Biochemist: What are we starting from, and how does it sit?

The target, the bacterial regulatory protein KorA: MKKRLTQAEFEHAISNLSRALKPANVEIVKAILVDGRKQNDMVIETGLSRTAIAAMTKKVREAHKLHGKPPAGWERIELCIPSSMVPMLRAMEDEARKQANAKGEMNEYHNSDESEGRGR

The starting minibinder: DEEIVSLWVPRLPGKGEEGQNLVKLLFIAYYKIAEKFESKNGKEKVEKIKKKIVEVLNSGDAEEVKKFIKELQKLLQ

Structural biologist: The binder's strand pairs with the target strand running from W74 to P82. Its first helix covers target I77, L79, I81 and the helix bearing M88 and M92, while its second reaches target E95 to Q99. All structures and binding outcomes here come from computation, not measurement.

Biochemist: What does W8A do in the binder's strand?

Structural biologist: Predicted binding is weaker. The tryptophan lies against target G68 through P71 and R76, and its backbone hydrogen-bonds to E93. With alanine there is no reliable pose, presumably because a methyl group cannot replace that broad ring.

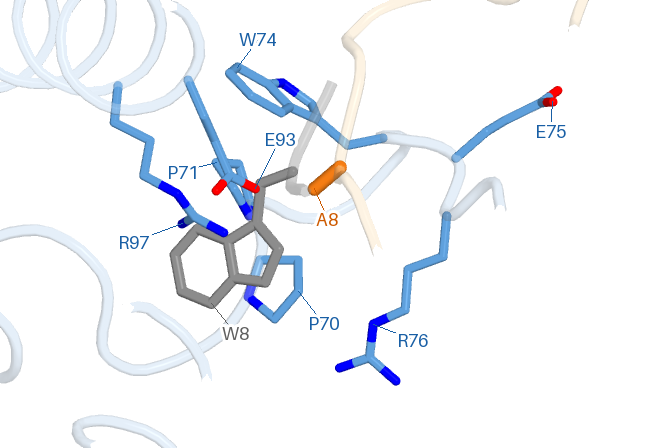
W8A near target P70, P71 and R76, with the old side chain gray, the new one orange and target residues blue. These views use one predicted model apiece and draw its polar contacts as dashes; some don't hold up in repeat predictions, and the text doesn't count them.

Biochemist: And R11W, in the loop after the strand?

Structural biologist: It is disfavored by the calculation. Arginine forms a salt bridge with target E75 and hydrogen-bonds to the backbone of G73 and W74. The mutant's placement is uncertain, but a bulky, neutral ring may suit this acidic spot poorly.

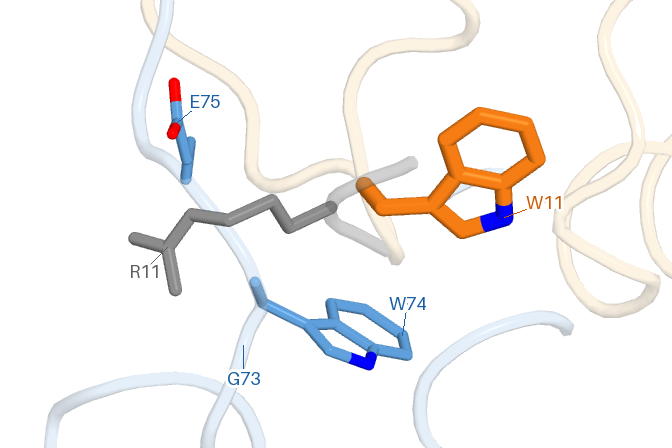
R11W beside target G73, W74 and E75.

Biochemist: How about L7V/R11E/Y31H/A34S?

Structural biologist: That is expected to reduce affinity, and it yields no trustworthy pose. In the parent, L7, Y31 and A34 touch target L89, I81 and M88, respectively. The mutations shrink or polarize those side chains and put an acid where arginine met target E75, so no single cause stands out.

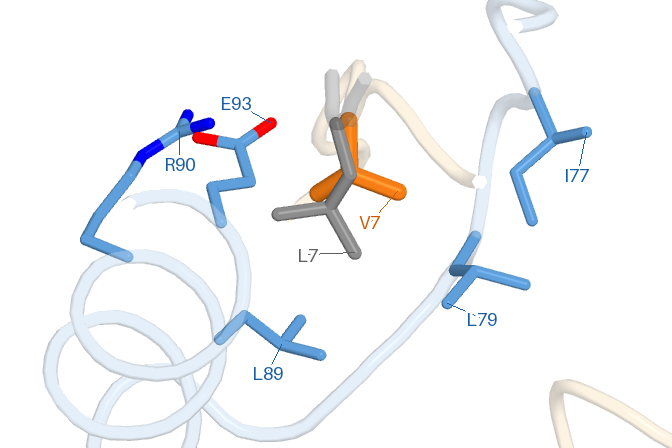
L7V with target I77, L79, L89, R90 and E93.

Biochemist: What about R11K?

Structural biologist: This is predicted to improve binding, and it becomes the parent. Lysine keeps the backbone hydrogen bond to target G73 and rests against W74 and E75. It retains the positive charge but loses the salt bridge and the hydrogen bond to W74, so the contacts don't explain the gain.

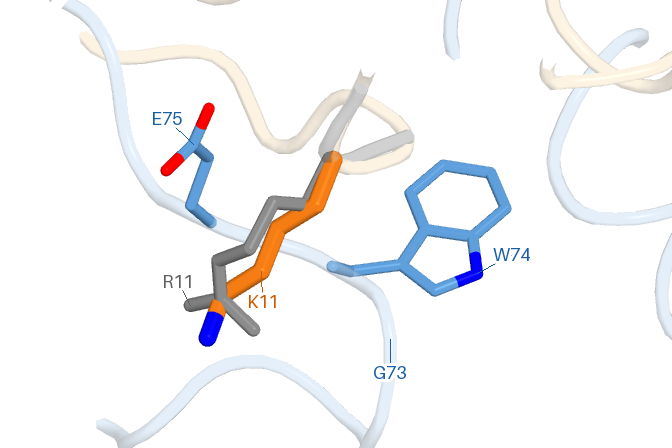
R11K beside target G73, W74 and E75.

Biochemist: And L7V alone?

Structural biologist: The calculation disfavors it. Valine preserves the backbone pairing with target I77 and the contact with E93, but trades R90 for packing on I77 and L79. Its shorter side chain may fill the space between the target's strand and helix less well.

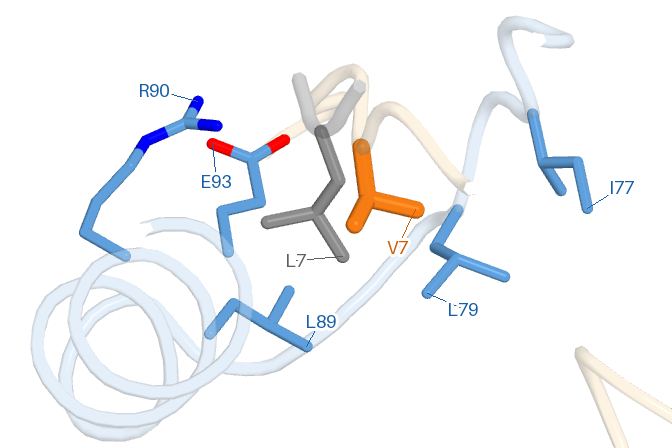
L7V among target I77, L79, L89, R90 and E93.

Biochemist: How does E2V/I4V/S6E/Q20M fare?

Structural biologist: Predicted binding is much weaker. The valines keep their packing on the target strand. Binder E6 gains a salt bridge with target R76 but sits close to the like-charged E78, and M20 loses glutamine's hydrogen bond to target E75. Repulsion and the lost bond could both contribute.

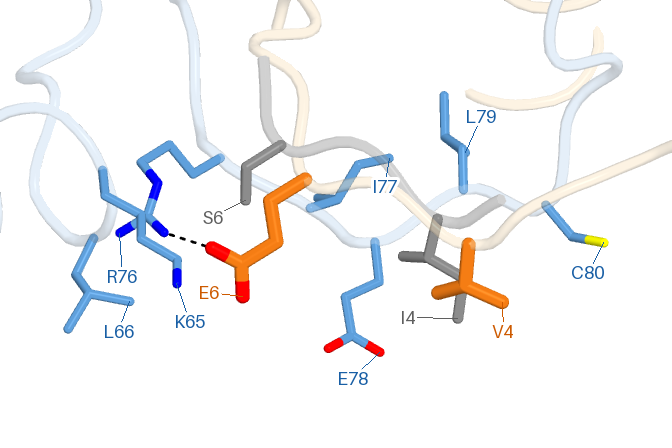
S6E and I4V near target R76, E78 and C80.

Biochemist: What happens with F27S, in the first helix?

Structural biologist: It is predicted to impair binding. Phenylalanine sits against target L79, L89 and M92, whereas serine only grazes M85, L89 and M92. A small polar group probably leaves this hydrophobic patch underfilled.

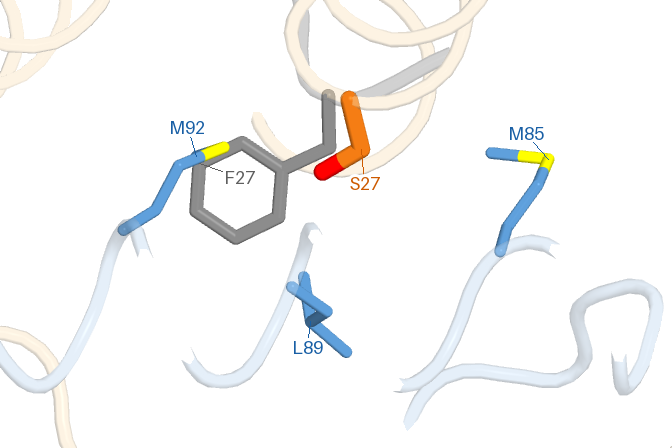
F27S near target M85, L89 and M92, with the old binder laid onto the new pose.

Biochemist: And I4R/Q20R/V23N/V46I?

Structural biologist: Together they are expected to enhance affinity, and all are carried forward. Binder R20 replaces a hydrogen bond to target E75 with a salt bridge, still packing on I77. R4 keeps target C80 but leaves E78, N23 has little contact with I77, and position 46 makes no steady target contact before or after. The salt bridge is a plausible contributor, though this mutant doesn't isolate it.

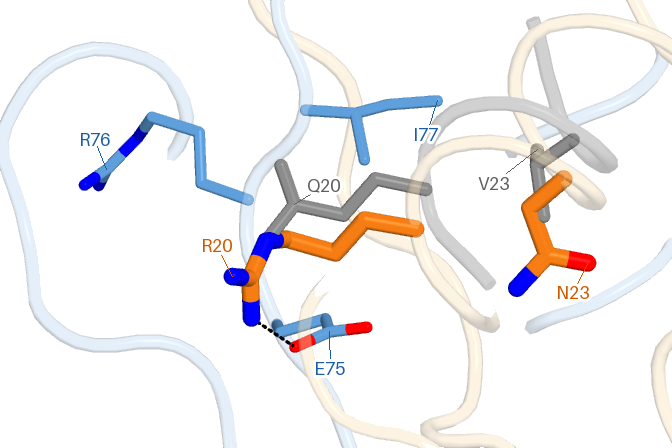
Q20R and V23N by target E75, R76 and I77.

Biochemist: What does L7V do in this new parent?

Structural biologist: Predicted binding is weaker here too. The backbone pairing holds, and valine exchanges target R90 for L89, while binder I28 and Y30 lose target L79 and L89, respectively. Both results suggest that leucine fits this space better than valine, which branches next to the backbone.

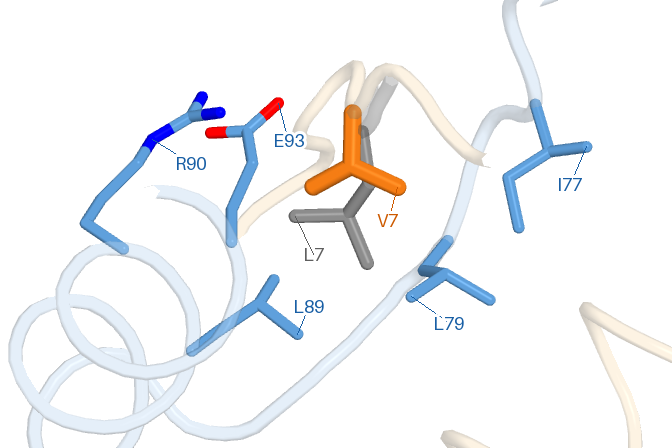
L7V near target I77, L79, L89, R90 and E93.

Biochemist: What about removing a hydroxyl, with Y31F?

Structural biologist: That is predicted to diminish binding. The ring still meets target I81, M85 and L89, but exchanges P82 for M88. The parent's tyrosine shows no hydrogen bond to the target, so the cause is unclear, although the hydroxyl may help position the ring.

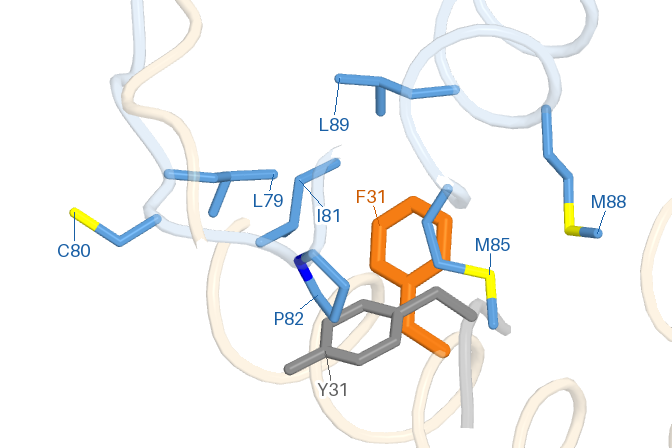
Y31F among target I81, P82, M85, M88 and L89.

Biochemist: And R20I?

Structural biologist: It is expected to reduce affinity. Isoleucine still packs against target E75 and I77 but cannot form the salt bridge. Since this is a lone mutation, it supports the inference that arginine's charge helps here.

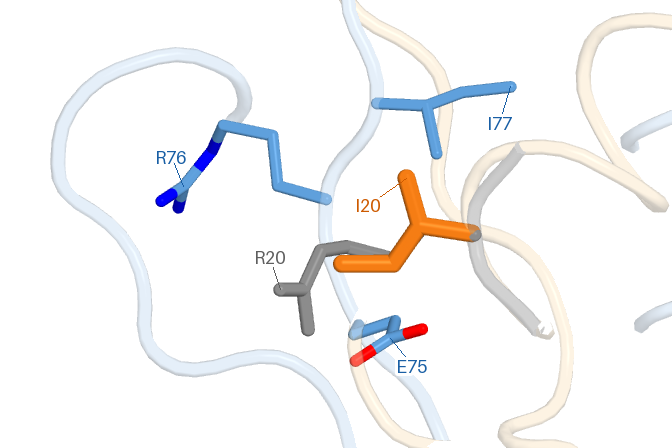
R20I by target E75, R76 and I77.

Biochemist: How does L7I/K24E/Y30W/A34G come out?

Structural biologist: It is strongly disfavored by the calculation, with no dependable pose. The parent's K24 lies across target I77 and L79, Y30 covers M88, L89 and M92, and A34 touches M88. Reshaping position 7, reversing a charge, enlarging a ring and putting glycine in a helix could each do harm.

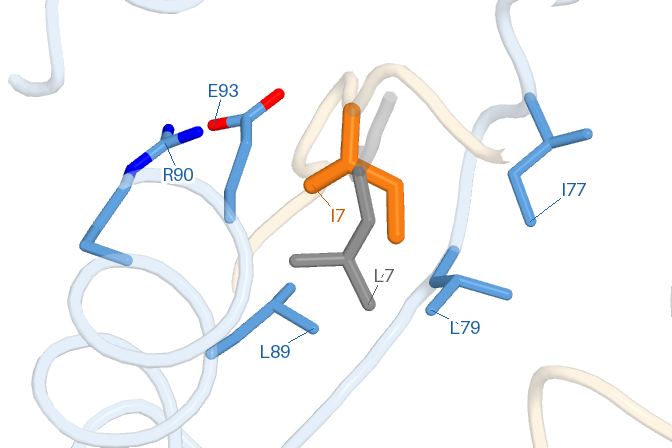
L7I with target I77, L79, L89, R90 and E93.

Biochemist: What about V54E, in the second helix?

Structural biologist: This is predicted to impair binding sharply. Valine nestles against target E95, A96 and Q99, while glutamate only brushes M92, E95 and Q99. It likely gives up compact nonpolar packing, and its charge may be unwelcome near E95.

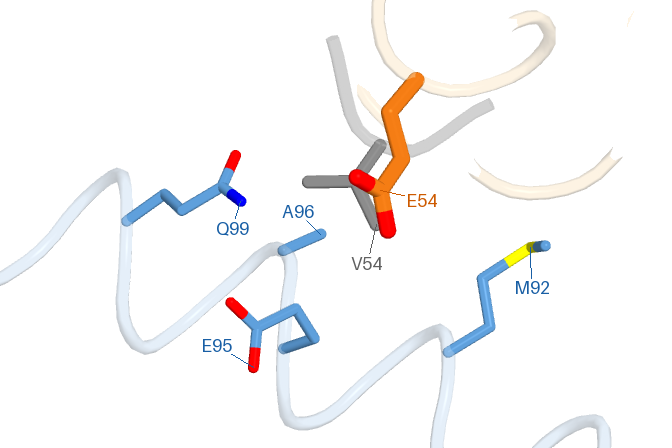
V54E facing target M92, E95, A96 and Q99.

Biochemist: And K24R?

Structural biologist: It is predicted to boost binding, so it joins the parent. Arginine keeps lysine's packing across target I77 and L79 and adds a hydrogen bond to the backbone of E78. The guanidinium group's extra reach may account for the gain.

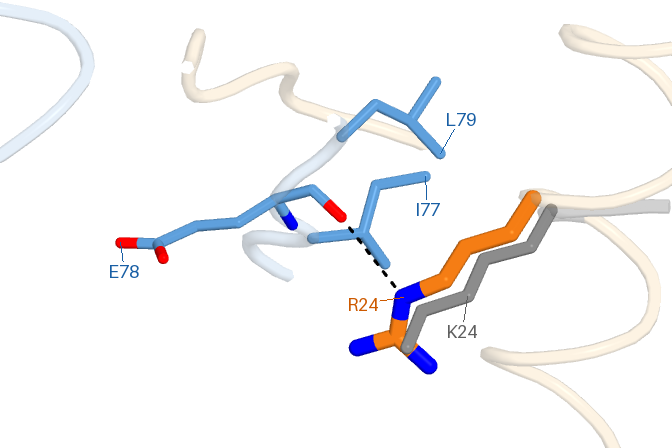
K24R over target I77, E78 and L79.

Biochemist: What comes of E2R/E3Q/R20N/E38Q?

Structural biologist: Predicted binding is far weaker. Binder R2 gains a hydrogen bond to the backbone of target C80, and position 38 stays marginal near M85. However, Q3 loses the salt bridge with target K58 that the parent has acquired, and N20 offers target E75 a hydrogen bond instead of a salt bridge. Those losses may outweigh the new contacts, but their shares are unknown.

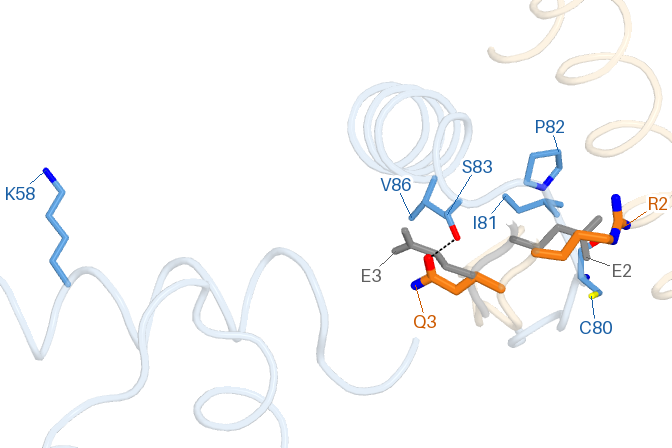
E3Q and E2R near target K58, C80, I81 and S83.

Biochemist: And L7H/K11I/R20L/E35K?

Structural biologist: That is expected to reduce affinity greatly, and the binder cannot be placed with confidence. It removes both positive charges near target E75, puts a polar ring where leucine met target L79 and E93, and reverses a charge beside M85. Their effects can't be separated.

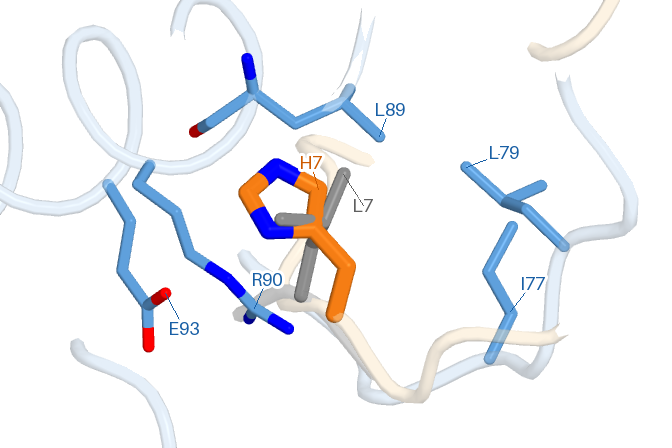
L7H with target I77, L79, L89, R90 and E93.

Biochemist: Which design is best overall?

Structural biologist: The one carrying I4R/R11K/Q20R/V23N/K24R/V46I. Its modelled interface is confident, and its predicted binding is far stronger than the starting design's.

Its sequence: DEERVSLWVPKLPGKGEEGRNLNRLLFIAYYKIAEKFESKNGKEKIEKIKKKIVEVLNSGDAEEVKKFIKELQKLLQ

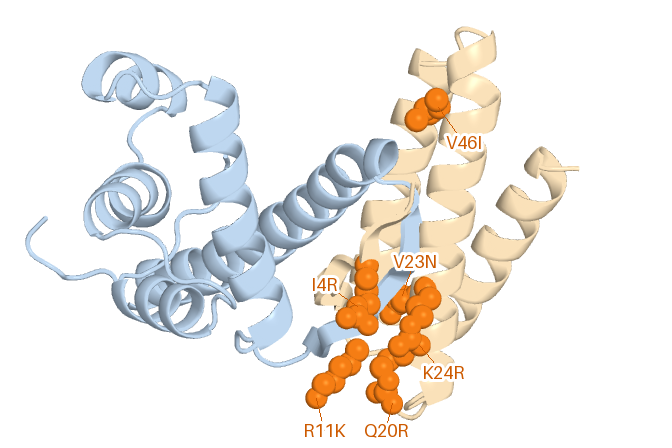
The final complex, with the target pale blue, the binder pale orange and side chains that differ from the start as orange spheres.

Biochemist: So what does this target want from a binder?

Structural biologist: The predictions favor a strand paired with the target's, carrying leucine at 7 and tryptophan at 8. On the helices they favor phenylalanine at 27 against target L79, L89 and M92, tyrosine at 31 by I81 and P82, and a compact nonpolar valine at 54 against A96. Along the target strand they prefer positive side chains: lysine at 11 and arginine at 20 near E75, and arginine at 24 reaching the backbone of E78.

They disfavor shrinking binder positions 7, 8 or 27, dropping the hydroxyl at 31, placing hydrophobic residues at 11 or 20, and putting an acid at 54. Keeping glutamate at 3 and avoiding it at 6 are more tentative suggestions, since those positions change only alongside others.